Side-chain variation in a minibinder against a cyanobacterial response regulator

The target was a Cyanophyceae response regulator with CheY-like receiver, AAA-type ATPase and DNA-binding domains, represented by this sequence: MNDKLVLVVDDEITVREVVQICLEDLGGWRVLLAPSAQEGLKLAATEQPDAIVLDISMPGMDGFAFLDRLKKNPQSQSIPVVLLTAKALWFTPHQLQQLEVAGAISKPFNSLTLSQMIATMLGWE

The starting design was a 65-residue minibinder: SAPYRLFRYVVGYLFEGVLGIPAANGDFDLEEAAARMTPHDRREFMRLYRRLVRRHERNVAEAAQ

This is the structural model for those sequences.
């Protein structure tokens, strides 16, 4: 059994449910769900997941402010982040490096390969 | 009902990512969508689909208590 805990931050319930089963059933990981940036920050600090999957393109959510707050909090600053966003192709490799994220995956994503894509970006087996 | 509508949307979103076609609004034919997959992808998809069905059935049963 894989011992990873992954926090998924996305305001769309359908996305959260699909990502959860993809990561649990195909990835073998434990999953926490946050429907908002505020809940995501709280869970990142208290539960200290091994990774965060973040939708930076959520309407009304400042995903850049979310990343900044994660990196400034000692309880969450070292947690790697993978973006899962409708606008992944808008980010150049340079911009992704400046955001200090492990990678970005476009929506819609392939549900059958999602966990492997994340694992590869994070260097997990 | 609202629980069944959410379930249909979740399953539709699962298909949309695999097939690359709009299905997340819950308006899809499950048998036709599954027939468009390779045999390998269909087996993996059916594993996830059965997990969603069991979750949905459990949620409906709990709501009836």
């Amino acid at each position: 059994m894989n011992d990873k805990l992954v926090l998924v931050v996305d305001d769309e319930i359908t996305v959260r449910e699909v990502v959860q089963i993809c990561l649990e059933d195909l990835g073998g990981w434990r999953v926490l769900l946050a429907p908002s940036a505020q809940e995501g920050l709280k869970l990142a600090a208290t539960e200290q997941p091994d990774a965060i999957v973040l939708d930076i393109s959520m309407p009304g959510m400042d995903g850049f402010a979310f990343l900044d707050r994660l990196k400034k909090n000692p309880q969450s600053q070292s947690i790697p982040v993978v973006l899962l966003t409708a606008k992944a192709l808008w980010f150049t490799p340079h911009q992704l490096q400046q955001l200090e994220v492990a990678g970005a995956i476009s929506k819609p994503f392939n549900s059958l390969t999602l966990s492997q894509m994340i694992a590869t970006m994070l260097g997990w087996e | 009902s609202a629980p069944y509508r959410l379930f249909r949307y979740v399953v539709g979103y699962l298909f949309e990512g695999v097939l690359g076609i709009p299905a997340a609004n819950g308006d899809f034919d499950l048998e036709e969508a599954a027939a468009r997959m390779t045999p390998h992808d269909r087996r993996e998809f059916m594993r996830l689909y059965r997990r969603l069905v069991r979750r949905h059935e459990r949620n409906v049963a709990e709501a009836a208590q």

The site comprised a helical stretch of the target from Ile13 to Leu26 and a loop from Pro108 to Leu112, both met by binder helices 1 and 3. All structures were predicted, and each mutation's effect was inferred from those predictions rather than measured. Each trial modified the best design so far, termed the parent.

The first trial changed arginine 47 to tyrosine in binder helix 3, where the arginine grazed target Leu26. The variant underperformed the parent in silico and was set aside. It could not be placed reliably on the target, so no contacts explained the loss.

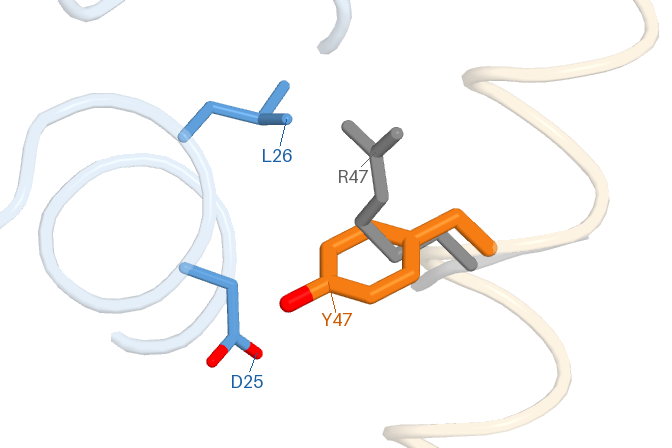
Arginine 47 to tyrosine beside target Asp25 and Leu26, with the old side chain gray, the new one orange and target residues blue. Here and below, any dashes link polar atoms that lie close in one sampled model; a bond that most other predictions lack is treated as absent in the text.

The second trial changed arginine 36 to methionine, at a helix 2 position without lasting target contact. This design also underperformed and was dropped. Its binding mode was uncertain and the cause unclear.

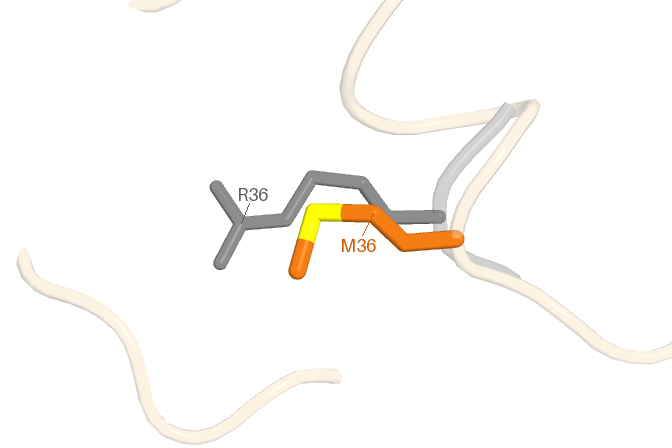
Arginine 36 to methionine, with no target residue near enough to draw.

The third trial mutated valine 10 to glutamine in helix 1, where the valine lay against target Thr14 and Glu17. It outperformed the parent by a wide margin and replaced it. Gln10 rested on target Thr14 and Val18 and hydrogen-bonded to Glu17, suggesting that a longer side chain with an amide tip suited this partly acidic surface. Binder Leu6 also reached target Thr14, and binder Leu14 gained a backbone hydrogen bond to target Ser111.

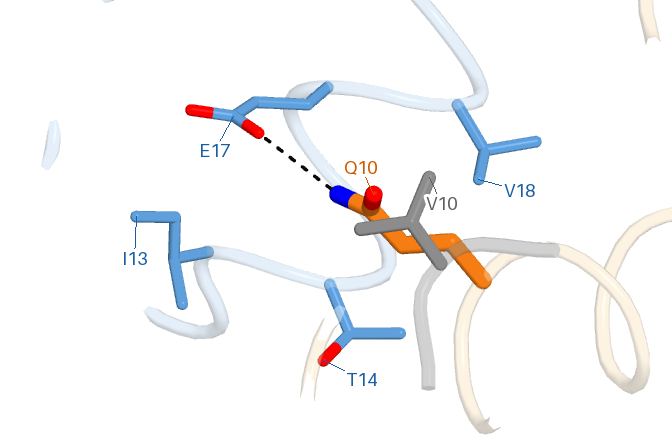
Valine 10 to glutamine, with target Ile13, Thr14, Glu17 and Val18.

The fourth trial changed leucine 48 to lysine. This helix 3 leucine sat among target Ile21, Cys22, Leu26 and Ser111. In silico, the variant severely underperformed. No dependable complex emerged, plausibly because burying a charge in this largely nonpolar patch was costly.

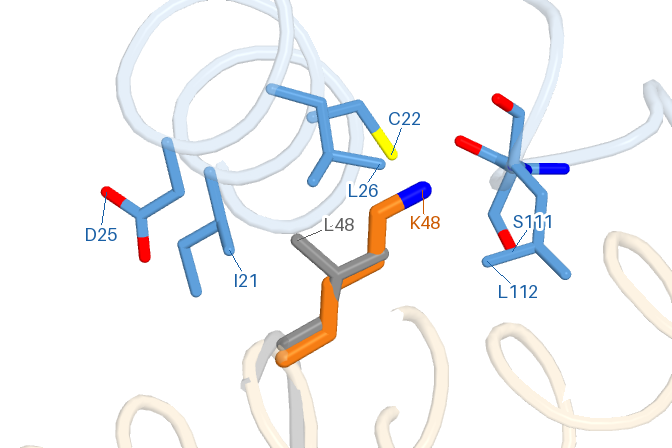
Leucine 48 to lysine, overlaid on the parent's pose, with target Ile21, Cys22, Leu26 and Ser111.

The fifth trial changed arginine 55 to glutamine, further along helix 3. The arginine formed a salt bridge with target Glu17 and a hydrogen bond to Gln20. The mutant underperformed by a large margin, and its position on the target was unresolved. Glutamine, shorter and neutral, probably could not make up for the lost charge pair.

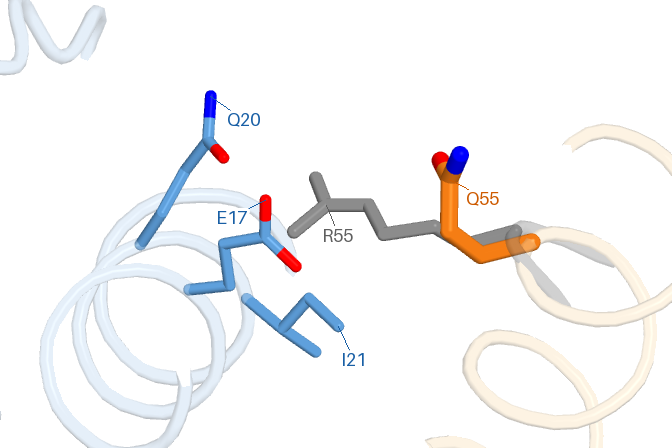
Arginine 55 to glutamine, overlaid on the parent's pose, with target Glu17, Gln20 and Ile21.

The sixth trial combined glutamate 44 to valine with leucine 48 to valine. Both helix 3 residues touched target Leu26, and the leucine also met Ile21, Cys22 and Ser111. The pair underperformed the parent. Val44 added target Leu112, but Val48 no longer reached Cys22 or Ser111. Binder Tyr13 exchanged target Val18 for Pro108, and the backbone hydrogen bond to Ser111 disappeared. Val48 may have been too short for its patch, although neither mutation was tested alone.

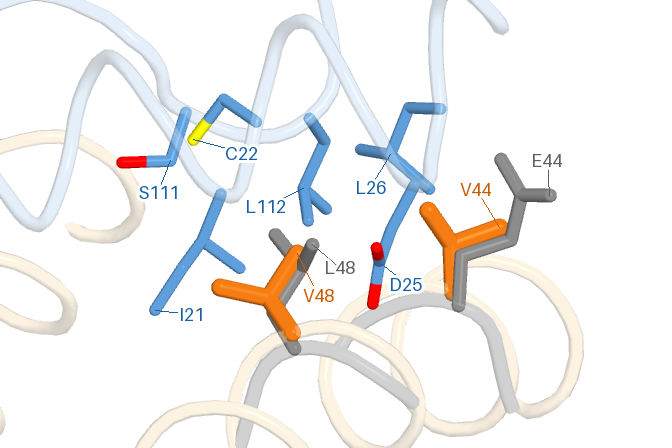
Leucine 48 to valine and glutamate 44 to valine, with target Ile21, Cys22, Leu26, Ser111 and Leu112.

The seventh trial paired arginine 47 to methionine with leucine 48 to arginine. In this parent, Arg47 leaned on target Leu26, at the edge of the patch occupied by binder Leu48. Performance in silico fell far below the parent's, with no credible arrangement of the two chains. The result echoed the lysine variant and was consistent with a penalty for positive charge at position 48, though the methionine may have contributed.

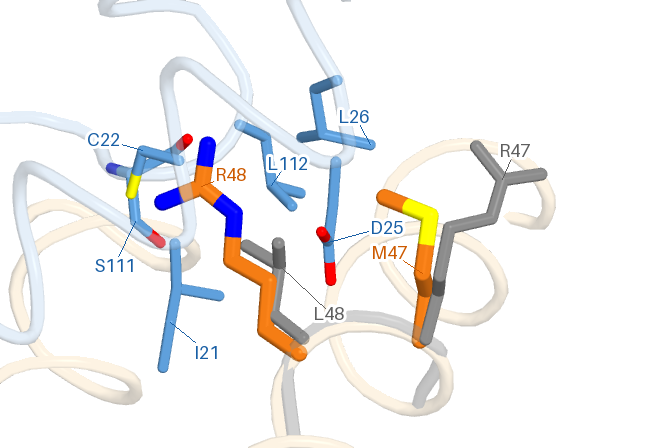
Leucine 48 to arginine and arginine 47 to methionine, overlaid on the parent's pose, with target Ile21, Cys22, Asp25 and Leu26.

The eighth trial changed arginine 47 to asparagine and leucine 52 to phenylalanine, replacing helix 3 contacts with target Leu26 and Ile21, respectively. The variant greatly underperformed, and its contacts could not be assigned with confidence. The ring may have crowded Ile21, or asparagine, a poor helix former, may have unsettled the binder.

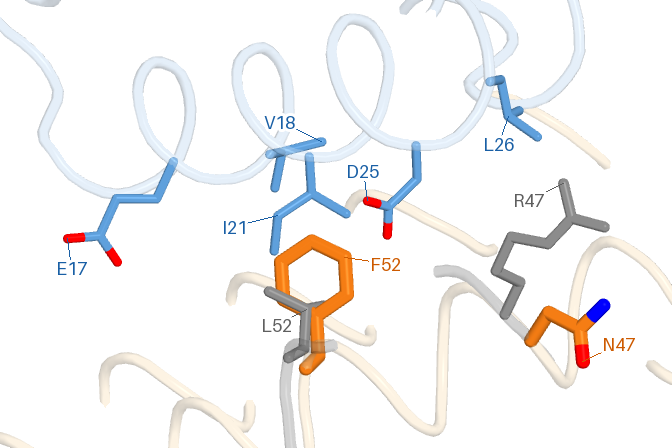
Leucine 52 to phenylalanine and arginine 47 to asparagine, with target Glu17, Val18, Ile21, Asp25 and Leu26.

The ninth trial joined glutamine 10 to phenylalanine with aspartate 41 to isoleucine. The glutamine engaged target Thr14, Glu17 and Val18, while the aspartate, in helix 3, touched target Leu112. This combination underperformed heavily and yielded no trustworthy complex. Phenylalanine could not supply the hydrogen bond to Glu17, a possible cause that could not be separated from the second mutation.

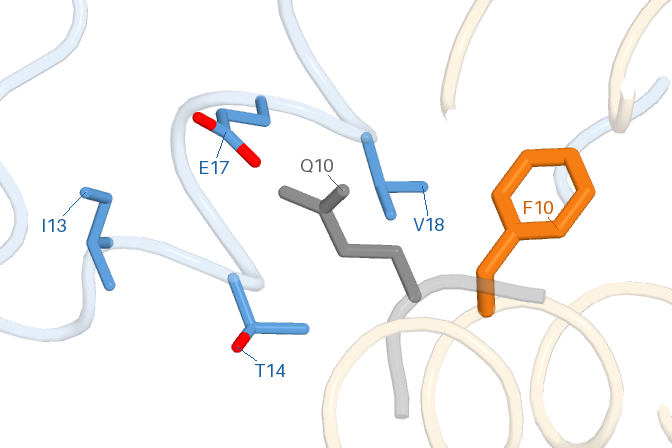
Glutamine 10 to phenylalanine, with target Ile13, Thr14, Glu17 and Val18.

The tenth trial changed tyrosine 13 to leucine and arginine 47 to isoleucine. The helix 1 tyrosine lay against target Val15, Val18 and Phe109, and the arginine against Leu26. The design outperformed the parent in silico, and both mutations were carried forward. Leu13 kept the tyrosine's partners and added target Thr14, while Ile47 stayed on Leu26. Binder Leu6 lost target Ile13. Aliphatic side chains may have fitted these nonpolar surfaces better, but the share of each mutation was unknown.

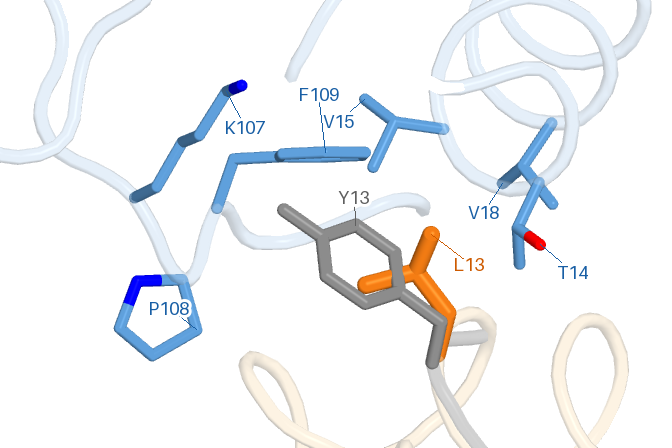
Tyrosine 13 to leucine, with target Thr14, Val15, Val18 and Phe109.

The eleventh trial combined leucine 13 to phenylalanine with arginine 55 to glutamine. The leucine contacted target Thr14, Val15, Val18 and Phe109, and the arginine engaged Glu17, Gln20 and Ile21. The variant underperformed sharply and had no well-defined binding mode. Since Gln55 alone had already caused a large loss, the trial revealed little about phenylalanine at position 13.

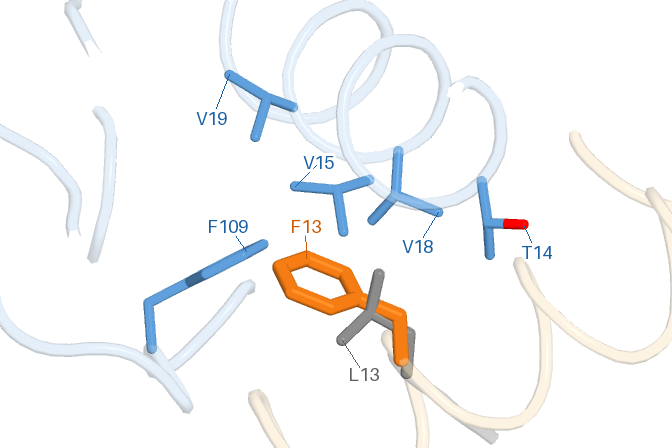
Leucine 13 to phenylalanine, overlaid on the parent's pose, with target Thr14, Val15, Val18 and Phe109.

The twelfth trial changed leucine 14 to tyrosine and leucine 48 to asparagine. Leu14, in helix 1, made the backbone hydrogen bond to target Ser111, and Leu48 filled the adjoining patch. The parent far outperformed this variant, whose placement remained uncertain. A short polar residue probably suited position 48 poorly, though the bulk of Tyr14 could also have mattered.

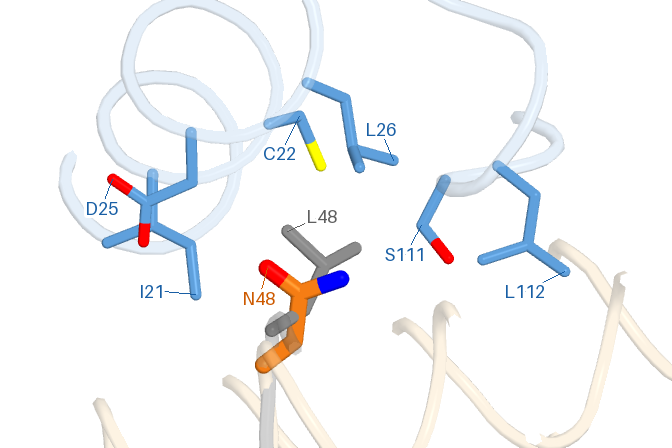
Leucine 48 to asparagine, overlaid on the parent's pose, with target Ile21, Cys22, Leu26 and Ser111.

The thirteenth trial paired glutamine 10 to leucine with arginine 51 to lysine. Gln10 hydrogen-bonded to target Glu17, while Arg51, in helix 3, lay across target Ile21 and formed salt bridges with Glu24 and Asp25. In silico, the pair underperformed by a wide margin. Both new residues preserved their packing, but the bonds to Glu17 and Glu24 were gone. Binder Leu6 and Leu13 also lost target Thr14 and Val15, respectively. Packing alone seemed insufficient at one or both mutated positions.

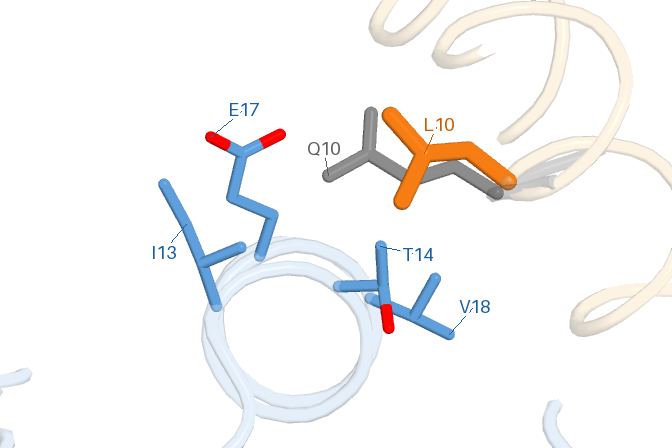
Glutamine 10 to leucine, with target Ile13, Thr14, Glu17 and Val18.

The fourteenth trial changed tyrosine 9 to arginine and leucine 14 to isoleucine, both in helix 1. The tyrosine only brushed target Thr14, and the leucine had its backbone hydrogen bond to Ser111. This variant outperformed the parent and succeeded it. Arg9 hydrogen-bonded to target Thr14, Ile14 pressed against Ser111 in place of the backbone bond, and binder Leu6 regained target Ile13. The new polar contact may have helped, although neither mutation was isolated.

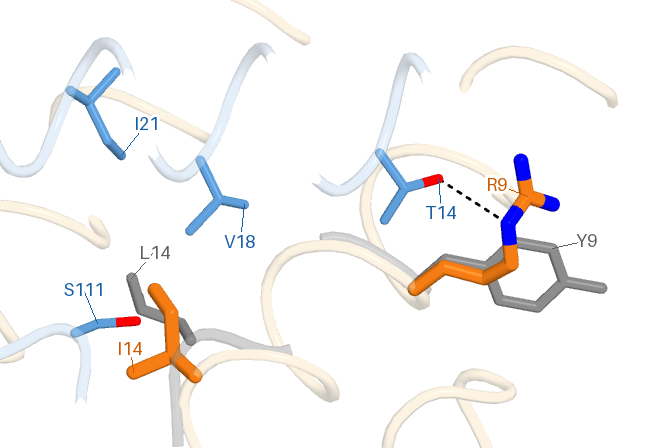
Leucine 14 to isoleucine and tyrosine 9 to arginine, with target Thr14, Val18, Ile21 and Ser111.

The fifteenth trial changed histidine 56 to tyrosine, at a helix 3 position with no consistent target partner. The variant roughly matched the parent in silico and was not retained. Tyr56 likewise stayed off the target, which probably explained the neutral result, although binder Leu48 lost contact with target Ser111.

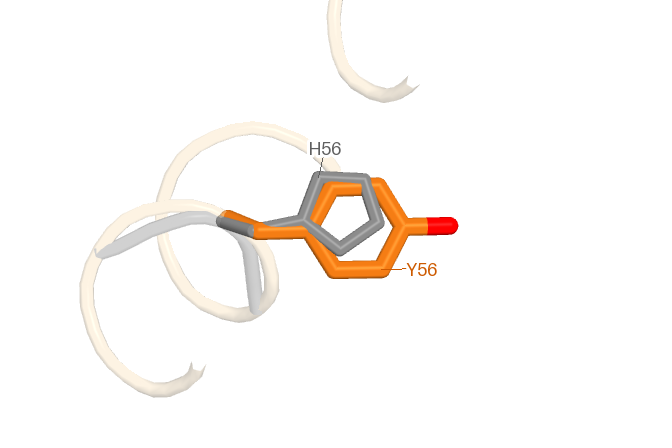
Histidine 56 to tyrosine, with no target residue near enough to draw.

The sixteenth trial combined glycine 17 to tryptophan with arginine 51 to tyrosine. The helix 1 glycine skimmed target Pro108, Phe109 and Asn110, and the arginine paired with Glu24 and Asp25. The design underperformed severely, and no reliable complex was obtained. Tryptophan may have collided with the loop, while tyrosine could not form the salt bridges; either might have accounted for the loss.

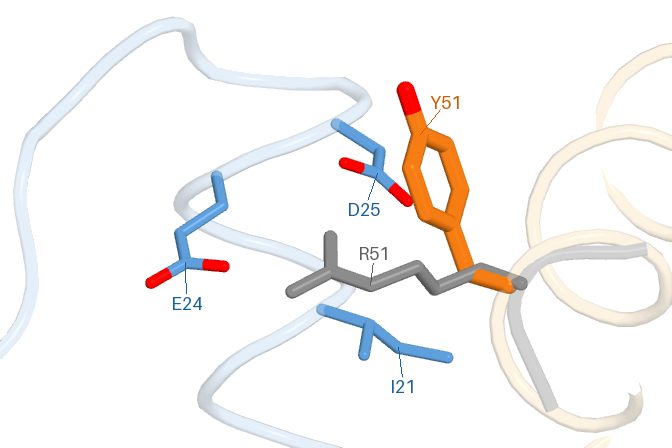
Arginine 51 to tyrosine, overlaid on the parent's pose, with target Ile21, Glu24 and Asp25.

The best design overall came from the fourteenth trial and carried Arg9, Gln10, Leu13, Ile14 and Ile47. It far outperformed the starting design in silico, and its interface was confidently predicted. Its sequence was: SAPYRLFRRQVGLIFEGVLGIPAANGDFDLEEAAARMTPHDRREFMILYRRLVRRHERNVAEAAQ

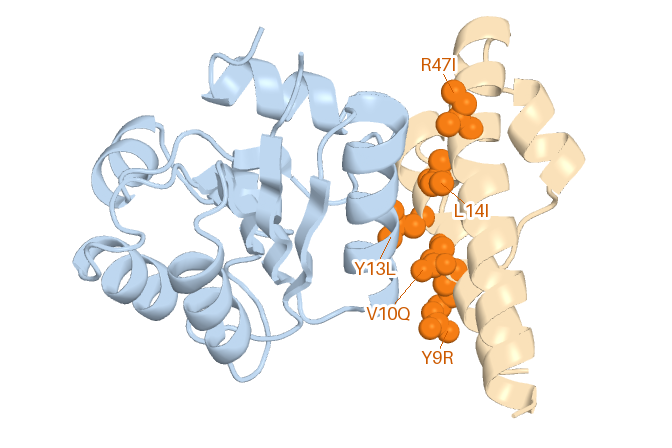
The final complex, with the target pale blue, the binder pale orange and side chains that differ from the start as orange spheres.

The predictions favored a binder with an aliphatic center bordered by polar contacts. The center consisted of Leu48 against target Ile21, Cys22 and Leu26, and Leu13 against target Val15, Val18 and Phe109, supported by binder Ile14, Ile47 and Leu52. Around it, they favored glutamine at binder position 10 and arginine at 55 for target Glu17, arginine at 51 for Glu24 and Asp25, and possibly arginine at 9 for Thr14. The evidence was firmest for positions 10, 48 and 55, where single mutations had large effects. The predictions argued against positive charge at 48, glutamine at 55, tyrosine at 47 and methionine at 36. Less certainly, they disfavored shorter side chains at 48, nonpolar ones at 10, replacement of Arg51, and large rings at 17 or 52.